The target is the ABM domain-containing protein from SAR202 cluster, possibly a single domain of it: MAHVLVKFSVESYAKWRPMFNANESFRAQAGCQSAQVFRDGNNPFEILVLFEWDELENARKFSTSPELKAAMEESGVKGEAQFNFLHEV
The starting binder is a nanobody, with residues numbered sequentially along the chain: QVQLQESGGGLVQAGGSLRLSCAASGTIYRINRMGWYRQAPGKEREFVATITSTGSTLYADSVKGRFTISRDNAKNTVYLQMNSLKPEDTAVYYCAVNALIDSRTDRYRTYWGQGTQVTVSS

In silico complex, binder last:
């Protein structure tokens, strides 16, 4: 089981969250197993998501897909997302 | 823990119909989506259809007009009515449920069934 921690800013959580939820089926198809969503404690416009993936290679492939980039722009993600691809120790 | 029990697969002639069922049980606090995926031999797993807890549906283009997804919220059961079946629909069909099992966290996980074989003969 692989983990990915992603940090990004959003224009509006209320705009972003329904679109994030709606895209779950496509993440699951790509190998995503779970997602846990956090808001930064000091900046309400910063979101962190801890994903579990079947394999890191599938997560890397999904992370660079044009489809993901388009979905992030449409949902109001600002700037670049920070991706951390993690192995459990 | 969530357990999924699929049923309704089998062998059917082209043009025929099958109805798949999948019941979810165990510790479930909230369901985001229930749905169906399929995998034919030598191919990647393919999205078929999903339904939200409020009844919104989404279908793959290849099954629109032929397949209907529905659910019974009281039984945590999702159904797939498959009409006008074609040989290319032959696959193992997997039920999937995206659910929250711990109300203290916002962690949704996808649970998968064991799969049920659908074979469509010409």
């Amino acid at each position: 089981m692989a983990h990915v921690l992603v940090k990004f800013s959003v224009e509006s959580y209320a705009k972003w969250r329904p679109m994030f939820n709606a895209n779950e089926s496509f993440r699951a198809q790509a190998g995503c197993q779970s997602a846990q969503v956090f808001r930064d404690g000091n900046n309400p416009f910063e979101i962190l998501v801890l994903f579990e993936w079947d394999e890191l290679e599938n997560a890397r492939k999904f992370s660079t897909s044009p489809e993901l980039k388009a979905a992030m722009e449409e949902s109001g993600v600002k700037g670049e997302a920070q991706f951390n691809f993690l192995h459990e120790v | 823990q969530v357990q999924l029990q699929e049923s309704g697969g089998g062998l059917v002639q082209a043009g025929g119909s099958l109805r798949l069922s999948c019941a979810a049980s165990g510790t479930i606090y909230r369901i985001n989506r229930m749905g169906w995926y399929r995998q034919a031999p030598g191919k990647e797993r393919e999205f078929v259809a999903t339904i939200t807890s409020t009844g919104s549906t989404l279908y793959a283009d290849s099954v629109k007009g032929r397949f209907t997804i529905s659910r019974d919220n009281a039984k945590n059961t999702v159904y797939l009515q498959m009409n006008s079946l074609k040989p290319e629909d032959t696959a193992v069909y997997y039920c999937a449920v995206n659910a929250l099992i711990d109300s203290r966290t916002d962690r949704y996980r996808t649970y998968w069934g064991q799969g049920t074989q659908v074979t469509v003969s010409s």
Every structure and every binding outcome described here was computed from modeled complexes of target and binder; none was measured.

The first candidate carried Arg104Ser, in CDR3, and was strongly disfavored by the calculation. Arg104 made no steady contact with the target, so no lost interaction accounts for the drop. With serine there, the model could no longer place the nanobody convincingly on the target. The contacts do not say why. The parent, meaning the best design so far, remained the starting nanobody.

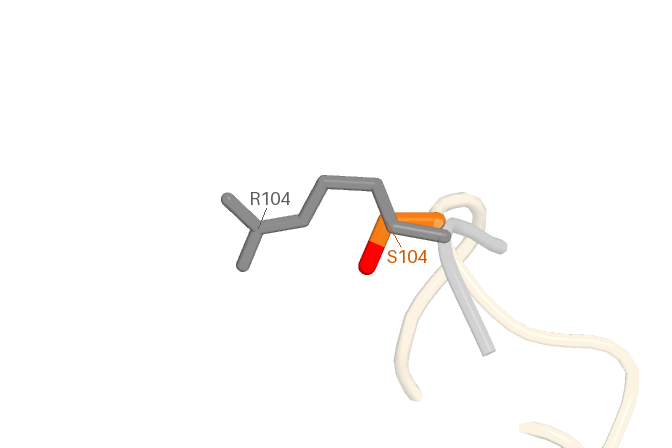
Arg104Ser laid onto the parent's pose, with the old side chain gray and the new one orange; target residues are blue in these close-ups, but none lies near enough to be drawn here. Each close-up shows one of several predicted models, with close polar atoms joined by dashes; only those that persist from model to model count as bonds in the text.

Ser56Ile, in CDR2, was the next mutation, and it too is expected to reduce affinity greatly. Ser56 had no steady target contact in the parent, and the isoleucine variant gave no trustworthy placement. A small polar residue had become a larger, greasy one, but the contacts do not show why that should matter so much. The parent was unchanged.

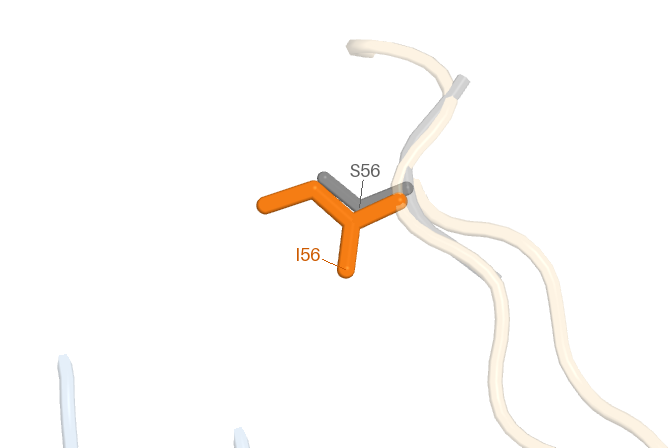
Ser56Ile laid onto the parent's pose, with no target residue close enough to be drawn.

The next candidate combined two mutations, Arg33Thr in CDR1 and Thr54Gly in CDR2, and the pair was strongly favored by the calculation. Arg33 had only grazed the target's Asn21, Ala22 and Glu24, whereas Thr33 formed a hydrogen bond to Glu24. Residue 54 touched nothing steadily before or after. Nearby, the side chain of the binder's Asn32 gained a hydrogen bond to the backbone of the target's Asn21, and Thr50 settled against Ser25. In exchange, Phe47 lost its backbone hydrogen bond to Gln29 and Arg107 its hydrogen bond to Gln36. A compact polar side chain may simply suit this spot better than a long one, but the mutations came together, so neither can claim the gain. Arg33Thr/Thr54Gly became the parent.

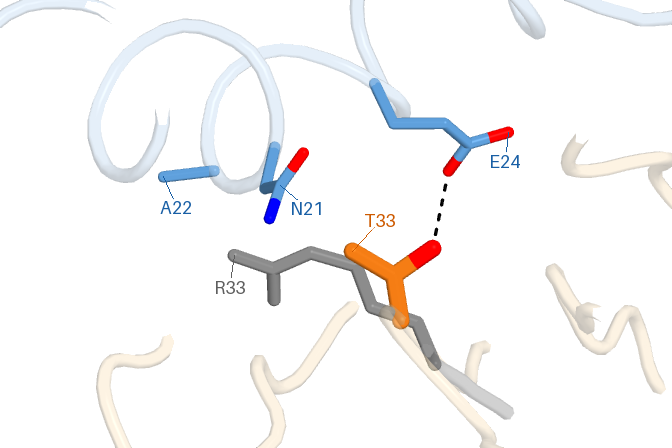
Arg33Thr, from the double mutant, beside the target's Asn21, Ala22 and Glu24.

Thr33Lys then revisited the new threonine and was strongly disfavored by the calculation. The hydrogen bond from Thr33 to the target's Glu24 was gone, and the lysine variant had no reliable pose. Lysine's positive charge might have been expected to attract the negative Glu24, so opposite charge was evidently not enough here; the length of the side chain may be the problem, as it may have been for arginine. The parent stayed in place.

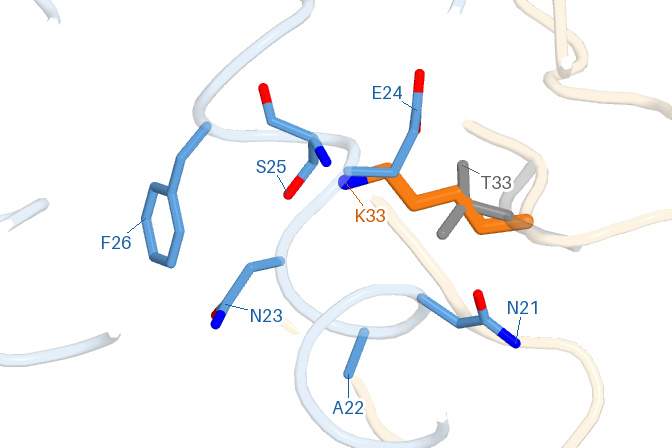
Thr33Lys laid onto the parent's pose, near the target's Asn21, Ala22, Asn23, Glu24, Ser25 and Phe26.

Next door in CDR1, Asn32Ser is also expected to reduce affinity by a wide margin. In the parent, the side chain of Asn32 hydrogen-bonded to the backbone of the target's Asn21 and rested against that residue. Serine is polar too, but shorter, and may not reach as far. The model found no dependable placement for this candidate, and the parent was kept.

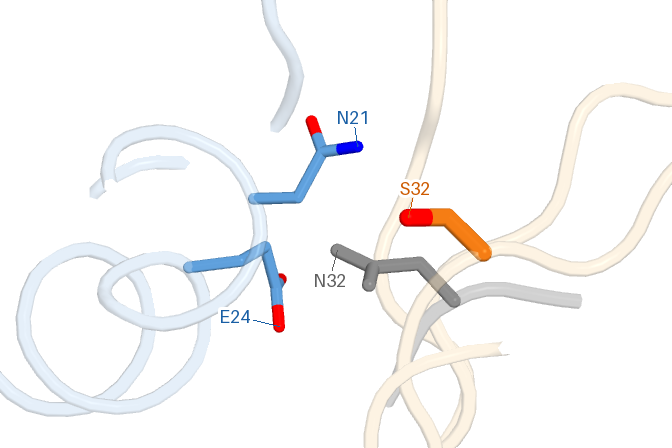
Asn32Ser, with the target's Asn21 and Glu24.

With Asp102Ser, in CDR3, the calculation favored the candidate, a plain improvement though not a dramatic one. Neither the aspartate nor the serine made a steady contact with the target, and no other contact changed noticeably. The mutation removed a negative charge from the loop, but nothing in the interface shows how that would help. Asp102Ser was carried forward into the parent.

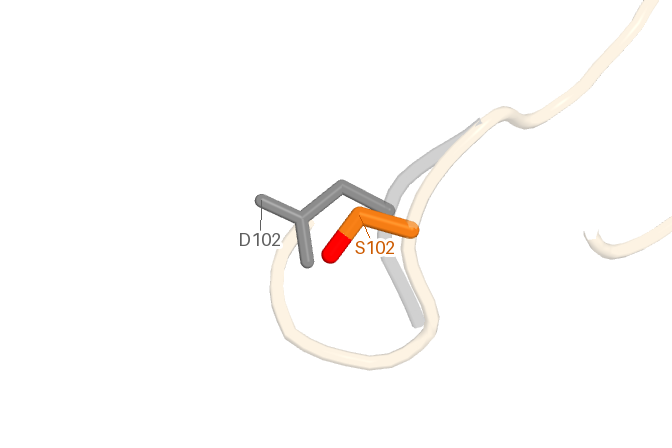
Asp102Ser, with no target residue close enough to be drawn.

Ala99Leu, also in CDR3, was strongly disfavored by the calculation. Residue 99 had no steady target contact with either side chain. The candidate even gained a hydrogen bond from the side chain of the binder's Tyr37 to the backbone of the target's Ser25. Leucine is much bulkier than alanine and may disturb the loop around it, but the contacts do not demonstrate this. The parent did not change.

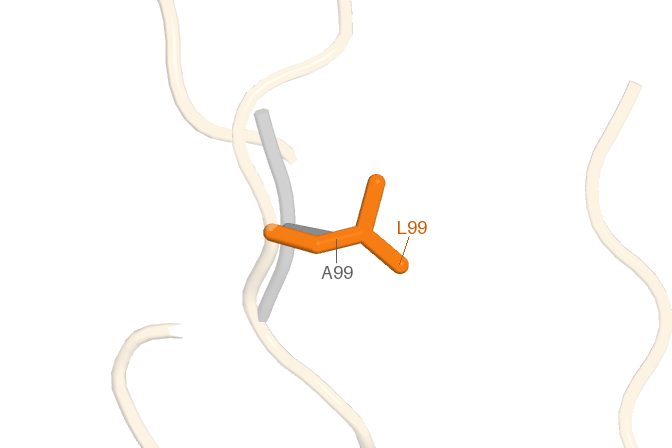
Ala99Leu, with no target residue close enough to be drawn.

Another double mutant, Thr33Ala/Thr110Ile, spanned CDR1 and CDR3, and its predicted affinity fell far below the parent's. Both threonines had hydrogen-bonded to the target's Glu24. Ala33 only brushed Glu24, while Ile110 kept its backbone pairing with Gln33 and leaned against that residue. The binder's Asn98 also lost its hydrogen bond to Glu24, although Phe47 gained contact with Ser25. Alanine and isoleucine side chains cannot form hydrogen bonds, which probably left the charged Glu24 poorly satisfied. How much each mutation contributed cannot be separated. The parent was retained.

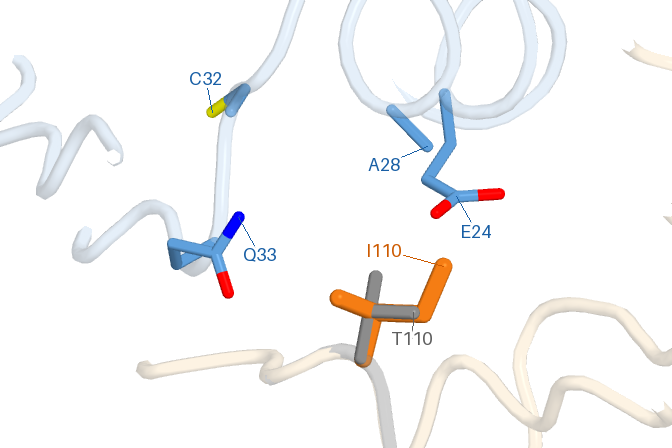
Thr110Ile, from the double mutant, near the target's Glu24, Ala28, Cys32 and Gln33.

Leu100Arg, in CDR3, is expected to enhance affinity, again by a plain margin. Like residue 102, residue 100 made no steady target contact before or after the mutation, and the rest of the interface was essentially unaltered. The contacts therefore offer no explanation for the gain. Leu100Arg joined the parent, alongside Arg33Thr, Thr54Gly and Asp102Ser.

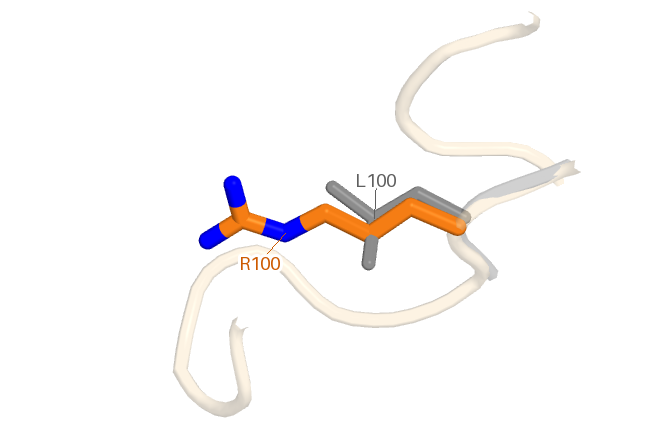
Leu100Arg, with no target residue close enough to be drawn.

Thr50Leu, in CDR2, was heavily disfavored by the calculation. Thr50 had both hydrogen-bonded to the target's Ser25 and nestled against it; Leu50 hardly met that residue at all. The binder's Phe47 lost its contact with Gln29, and Leu58 lost its contact with Phe26. A new hydrogen bond from Tyr37 to the backbone of Ser25 did not make up for this in the prediction. Leucine has no polar group in its side chain to offer Ser25, which likely contributed. The parent held.

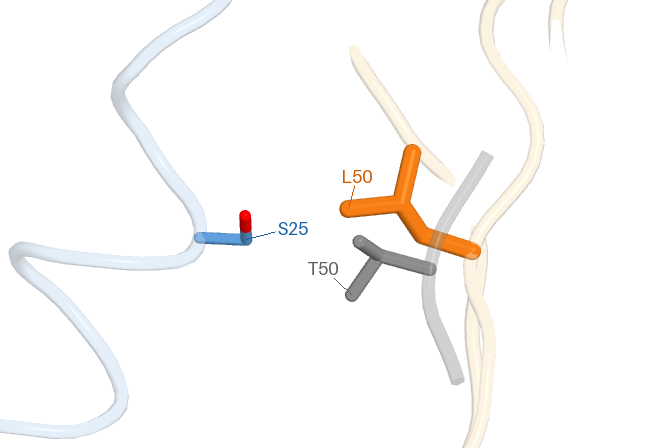
Thr50Leu, beside the target's Ser25.

The next candidate paired Thr33His in CDR1 with Arg107Phe in CDR3, and is expected to reduce affinity severely. The parent had a hydrogen bond from Thr33 to the target's Glu24, and Arg107 both hydrogen-bonded to Gln36 and lay against it. The double mutant yielded no credible pose. Phenylalanine cannot replace arginine's polar interaction with Gln36, but histidine may have done harm as well, so the blame stays shared. The parent remained as it was.

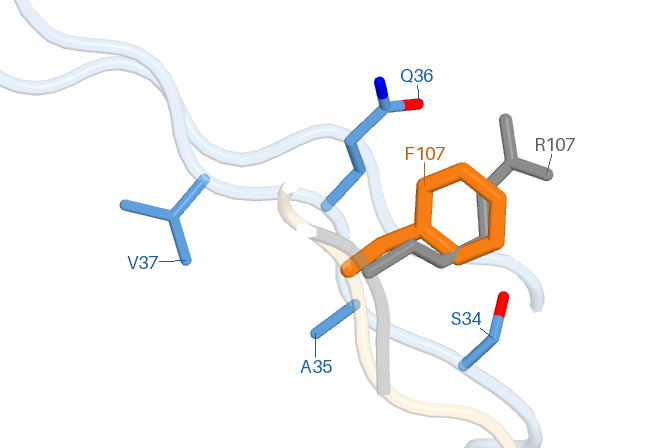
Arg107Phe, from the double mutant, laid onto the parent's pose near the target's Ser34, Ala35, Gln36 and Val37.

Tyr108Arg/Arg109Tyr exchanged two neighboring residues in CDR3, and the calculation strongly disfavored the result. In the parent, Tyr108 paired backbone to backbone with the target's Ala35, while Arg109 contacted Ser34 and formed a salt bridge with Glu52. After the exchange, the binder could not be positioned with any confidence. Moving the positive charge away from position 109 probably cost the partnership with negative Glu52, though the two mutations cannot be told apart here. The parent was not replaced.

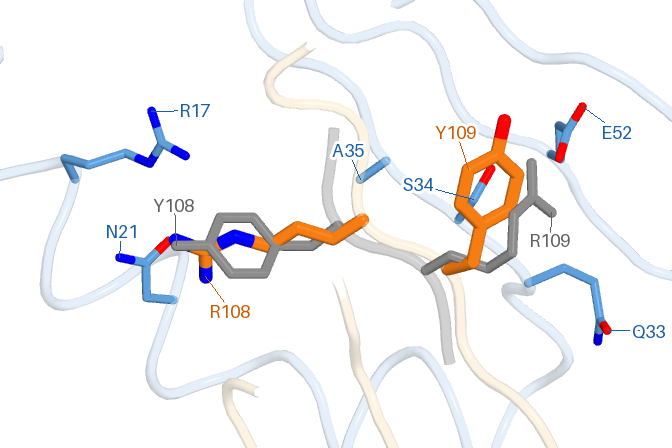
Tyr108Arg/Arg109Tyr, near the target's Arg17, Asn21, Gln33, Ser34, Ala35 and Glu52.

Arg109Lys tested the second of those positions alone, and still the predicted affinity dropped sharply. Lys109 kept its contact with the target's Ser34 but lost the salt bridge with Glu52. The binder's Arg107 took over that salt bridge, giving up its own hydrogen bond to Gln36. Lysine carries the same charge as arginine, so charge alone does not seem to satisfy this position; lysine's different shape may explain the lost salt bridge. The parent was kept.

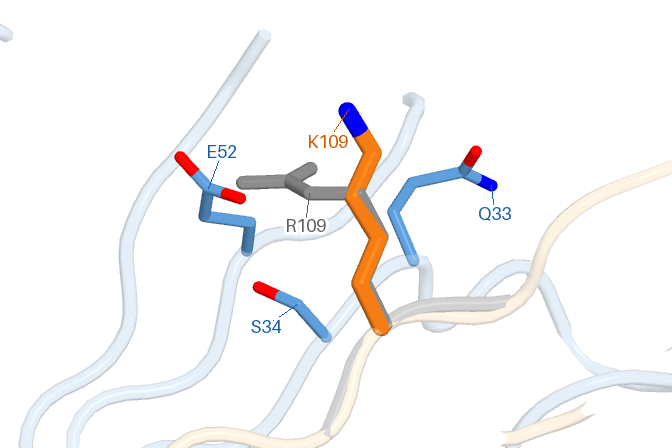
Arg109Lys, with the target's Gln33, Ser34 and Glu52.

Tyr108Gln, at the neighboring CDR3 position, was disfavored by the calculation, clearly but less severely than many other candidates. Gln108 preserved the backbone pairing with the target's Ala35 and even added a hydrogen bond to Asn21. On contacts alone this looks like a gain, so they do not explain the loss. One possibility is that the aromatic ring of tyrosine contributes something the contacts miss. The parent stood.

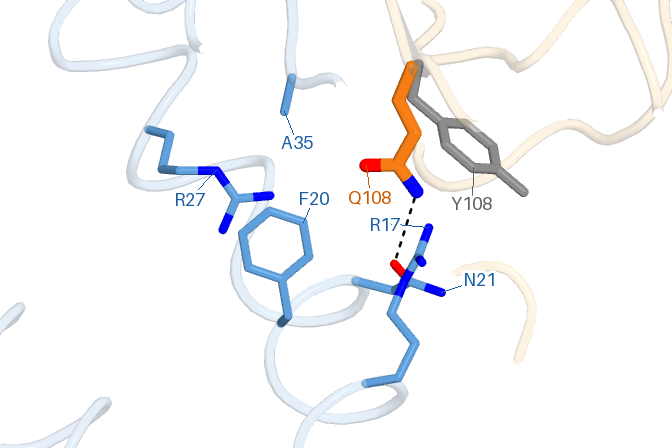
Tyr108Gln, near the target's Arg17, Phe20, Asn21, Arg27 and Ala35.

Leu58Ile, in CDR2, left the predicted affinity about the same. Leucine had rested against the target's Phe26, and isoleucine did likewise. The two side chains are both hydrophobic and equal in size, which fits the neutral result. With no advantage to carry forward, the parent kept its leucine.

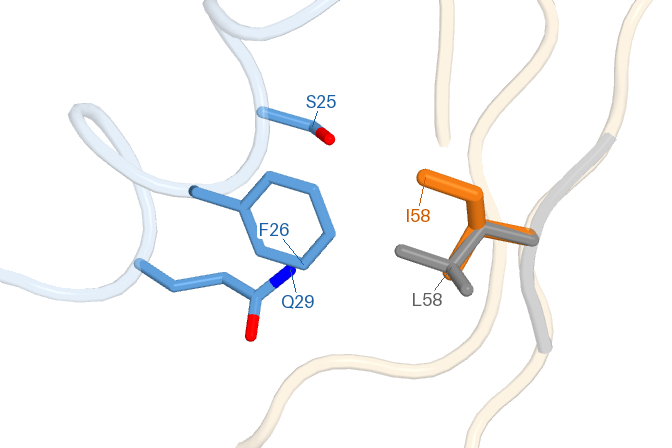
Leu58Ile, with the target's Ser25, Phe26 and Gln29.

Arg107Glu, in CDR3, is expected to reduce affinity drastically. Arg107 had hydrogen-bonded to the target's Gln36 and lain against it, but the glutamate variant produced no believable pose. Glutamate is polar, so it could in principle hydrogen-bond too; its negative charge, however, is probably unwelcome near the target's Glu52. The parent was unaffected.

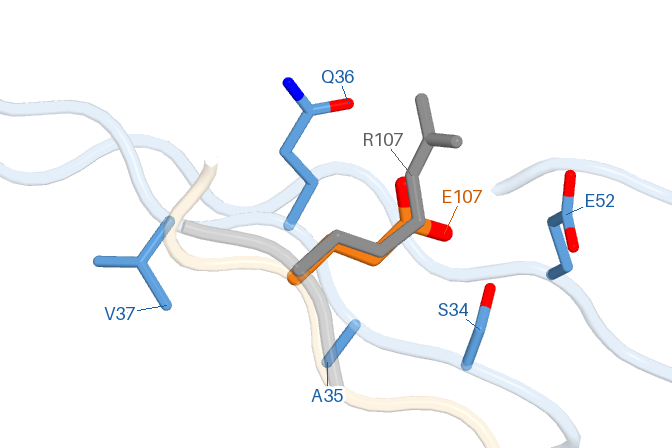
Arg107Glu laid onto the parent's pose, near the target's Ser34, Ala35, Gln36, Val37 and Glu52.

Tyr108Trp kept an aromatic ring at position 108 in CDR3, yet it was strongly disfavored by the calculation. The backbone pairing with the target's Ala35 survived, and the binder's Arg107 gained a salt bridge with Glu52. Nothing in these contacts accounts for the loss. Tryptophan is larger than tyrosine and may fit less well, so an aromatic ring by itself is evidently not sufficient. The parent carried on unchanged.

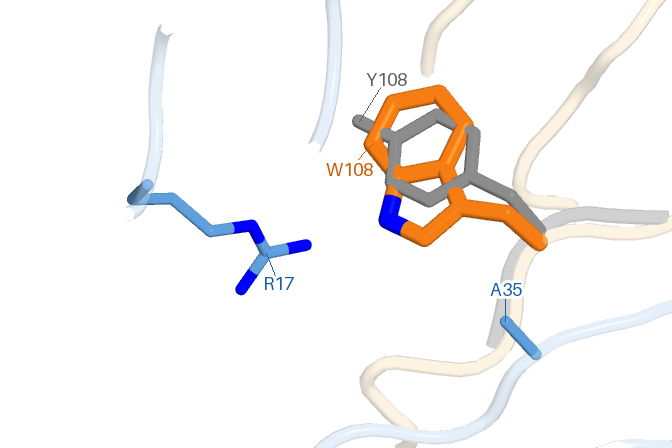
Tyr108Trp, with the target's Arg17 and Ala35.

Asp106Lys, in CDR3, brought another large predicted loss of affinity. Asp106 had formed a salt bridge with the target's Arg17 and paired backbone to backbone with Val37. Lys106 did neither, making only slight contact with Ala35, and the binder's Thr105 came away from Gln36. New contacts from Tyr37 and Phe47 to Ser25, and from Arg107 to Ser34, did not compensate. The likely reason is charge: lysine and Arg17 are both positive and should repel. The parent was retained.

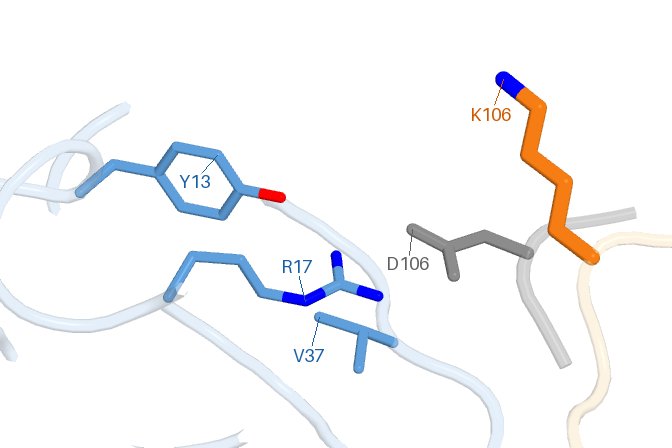
Asp106Lys, near the target's Tyr13, Arg17 and Val37.

Asn98Arg, at the start of CDR3, was strongly disfavored by the calculation. Asn98 had hydrogen-bonded to the target's Glu24 and sat against it, whereas the arginine variant could not be placed reliably. As with Thr33Lys, adding a positive charge near Glu24 did not help, and the larger side chain may be hard to accommodate. The parent was left standing.

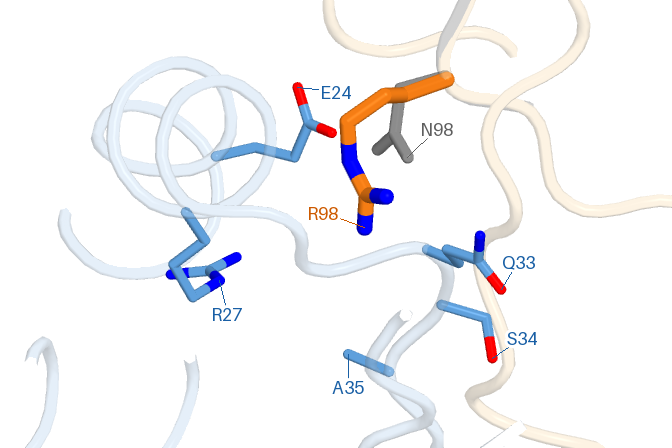
Asn98Arg laid onto the parent's pose, near the target's Glu24, Arg27, Gln33, Ser34 and Ala35.

The best design overall is therefore the starting nanobody with Arg33Thr, Thr54Gly, Leu100Arg and Asp102Ser, and the calculation strongly favors it over the start: QVQLQESGGGLVQAGGSLRLSCAASGTIYRINTMGWYRQAPGKEREFVATITSGGSTLYADSVKGRFTISRDNAKNTVYLQMNSLKPEDTAVYYCAVNARISSRTDRYRTYWGQGTQVTVSS

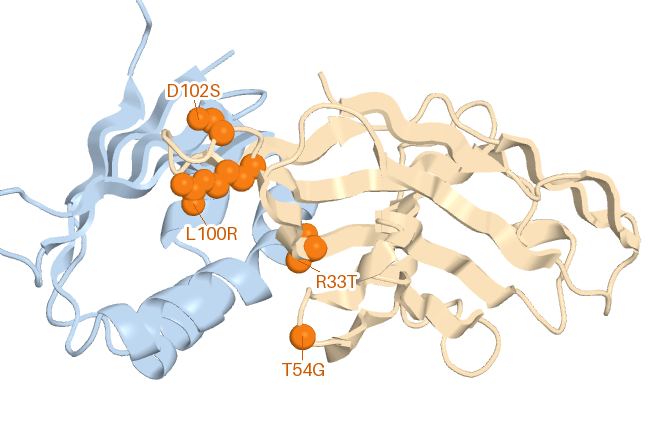
The whole final complex, with the target pale blue, the binder pale orange and the side chains that differ from the start shown as orange spheres.

Taken together, the predictions favor a binder that meets this target on two surfaces. On the helical side, around Asn21 to Gln29, they favor compact polar side chains: Asn32 for the backbone of Asn21, Thr50 for Ser25, and Thr33, Asn98 and Thr110 around Glu24. Long, positively charged residues at 33 or 98 fared badly despite Glu24's negative charge. Support for Thr33 is partly shared, because it arrived with Thr54Gly, and the evidence on Thr110 comes only from a double mutant. Position 58 wants a hydrophobic side chain against Phe26, and leucine and isoleucine serve equally well.

Along the strand from Gln33 to Val37, CDR3 pairs through its backbone at 106, 108 and 110, while its side chains add charge where it counts. Position 106 wants a negative residue for Arg17, and 109 wants arginine, not merely any positive residue, for Glu52. Arginine is also the best choice tried at 107, where glutamate should be avoided; phenylalanine was tested only alongside another mutation. Tyrosine is preferred at 108 for reasons the contacts leave open.

Finally, residues that never touch the target still matter in these predictions. Arg104, Ser56 and Ala99 did not tolerate the replacements tried, while changes at 100 and 102 helped. Such positions are worth testing, without assuming that a missing contact means a free choice.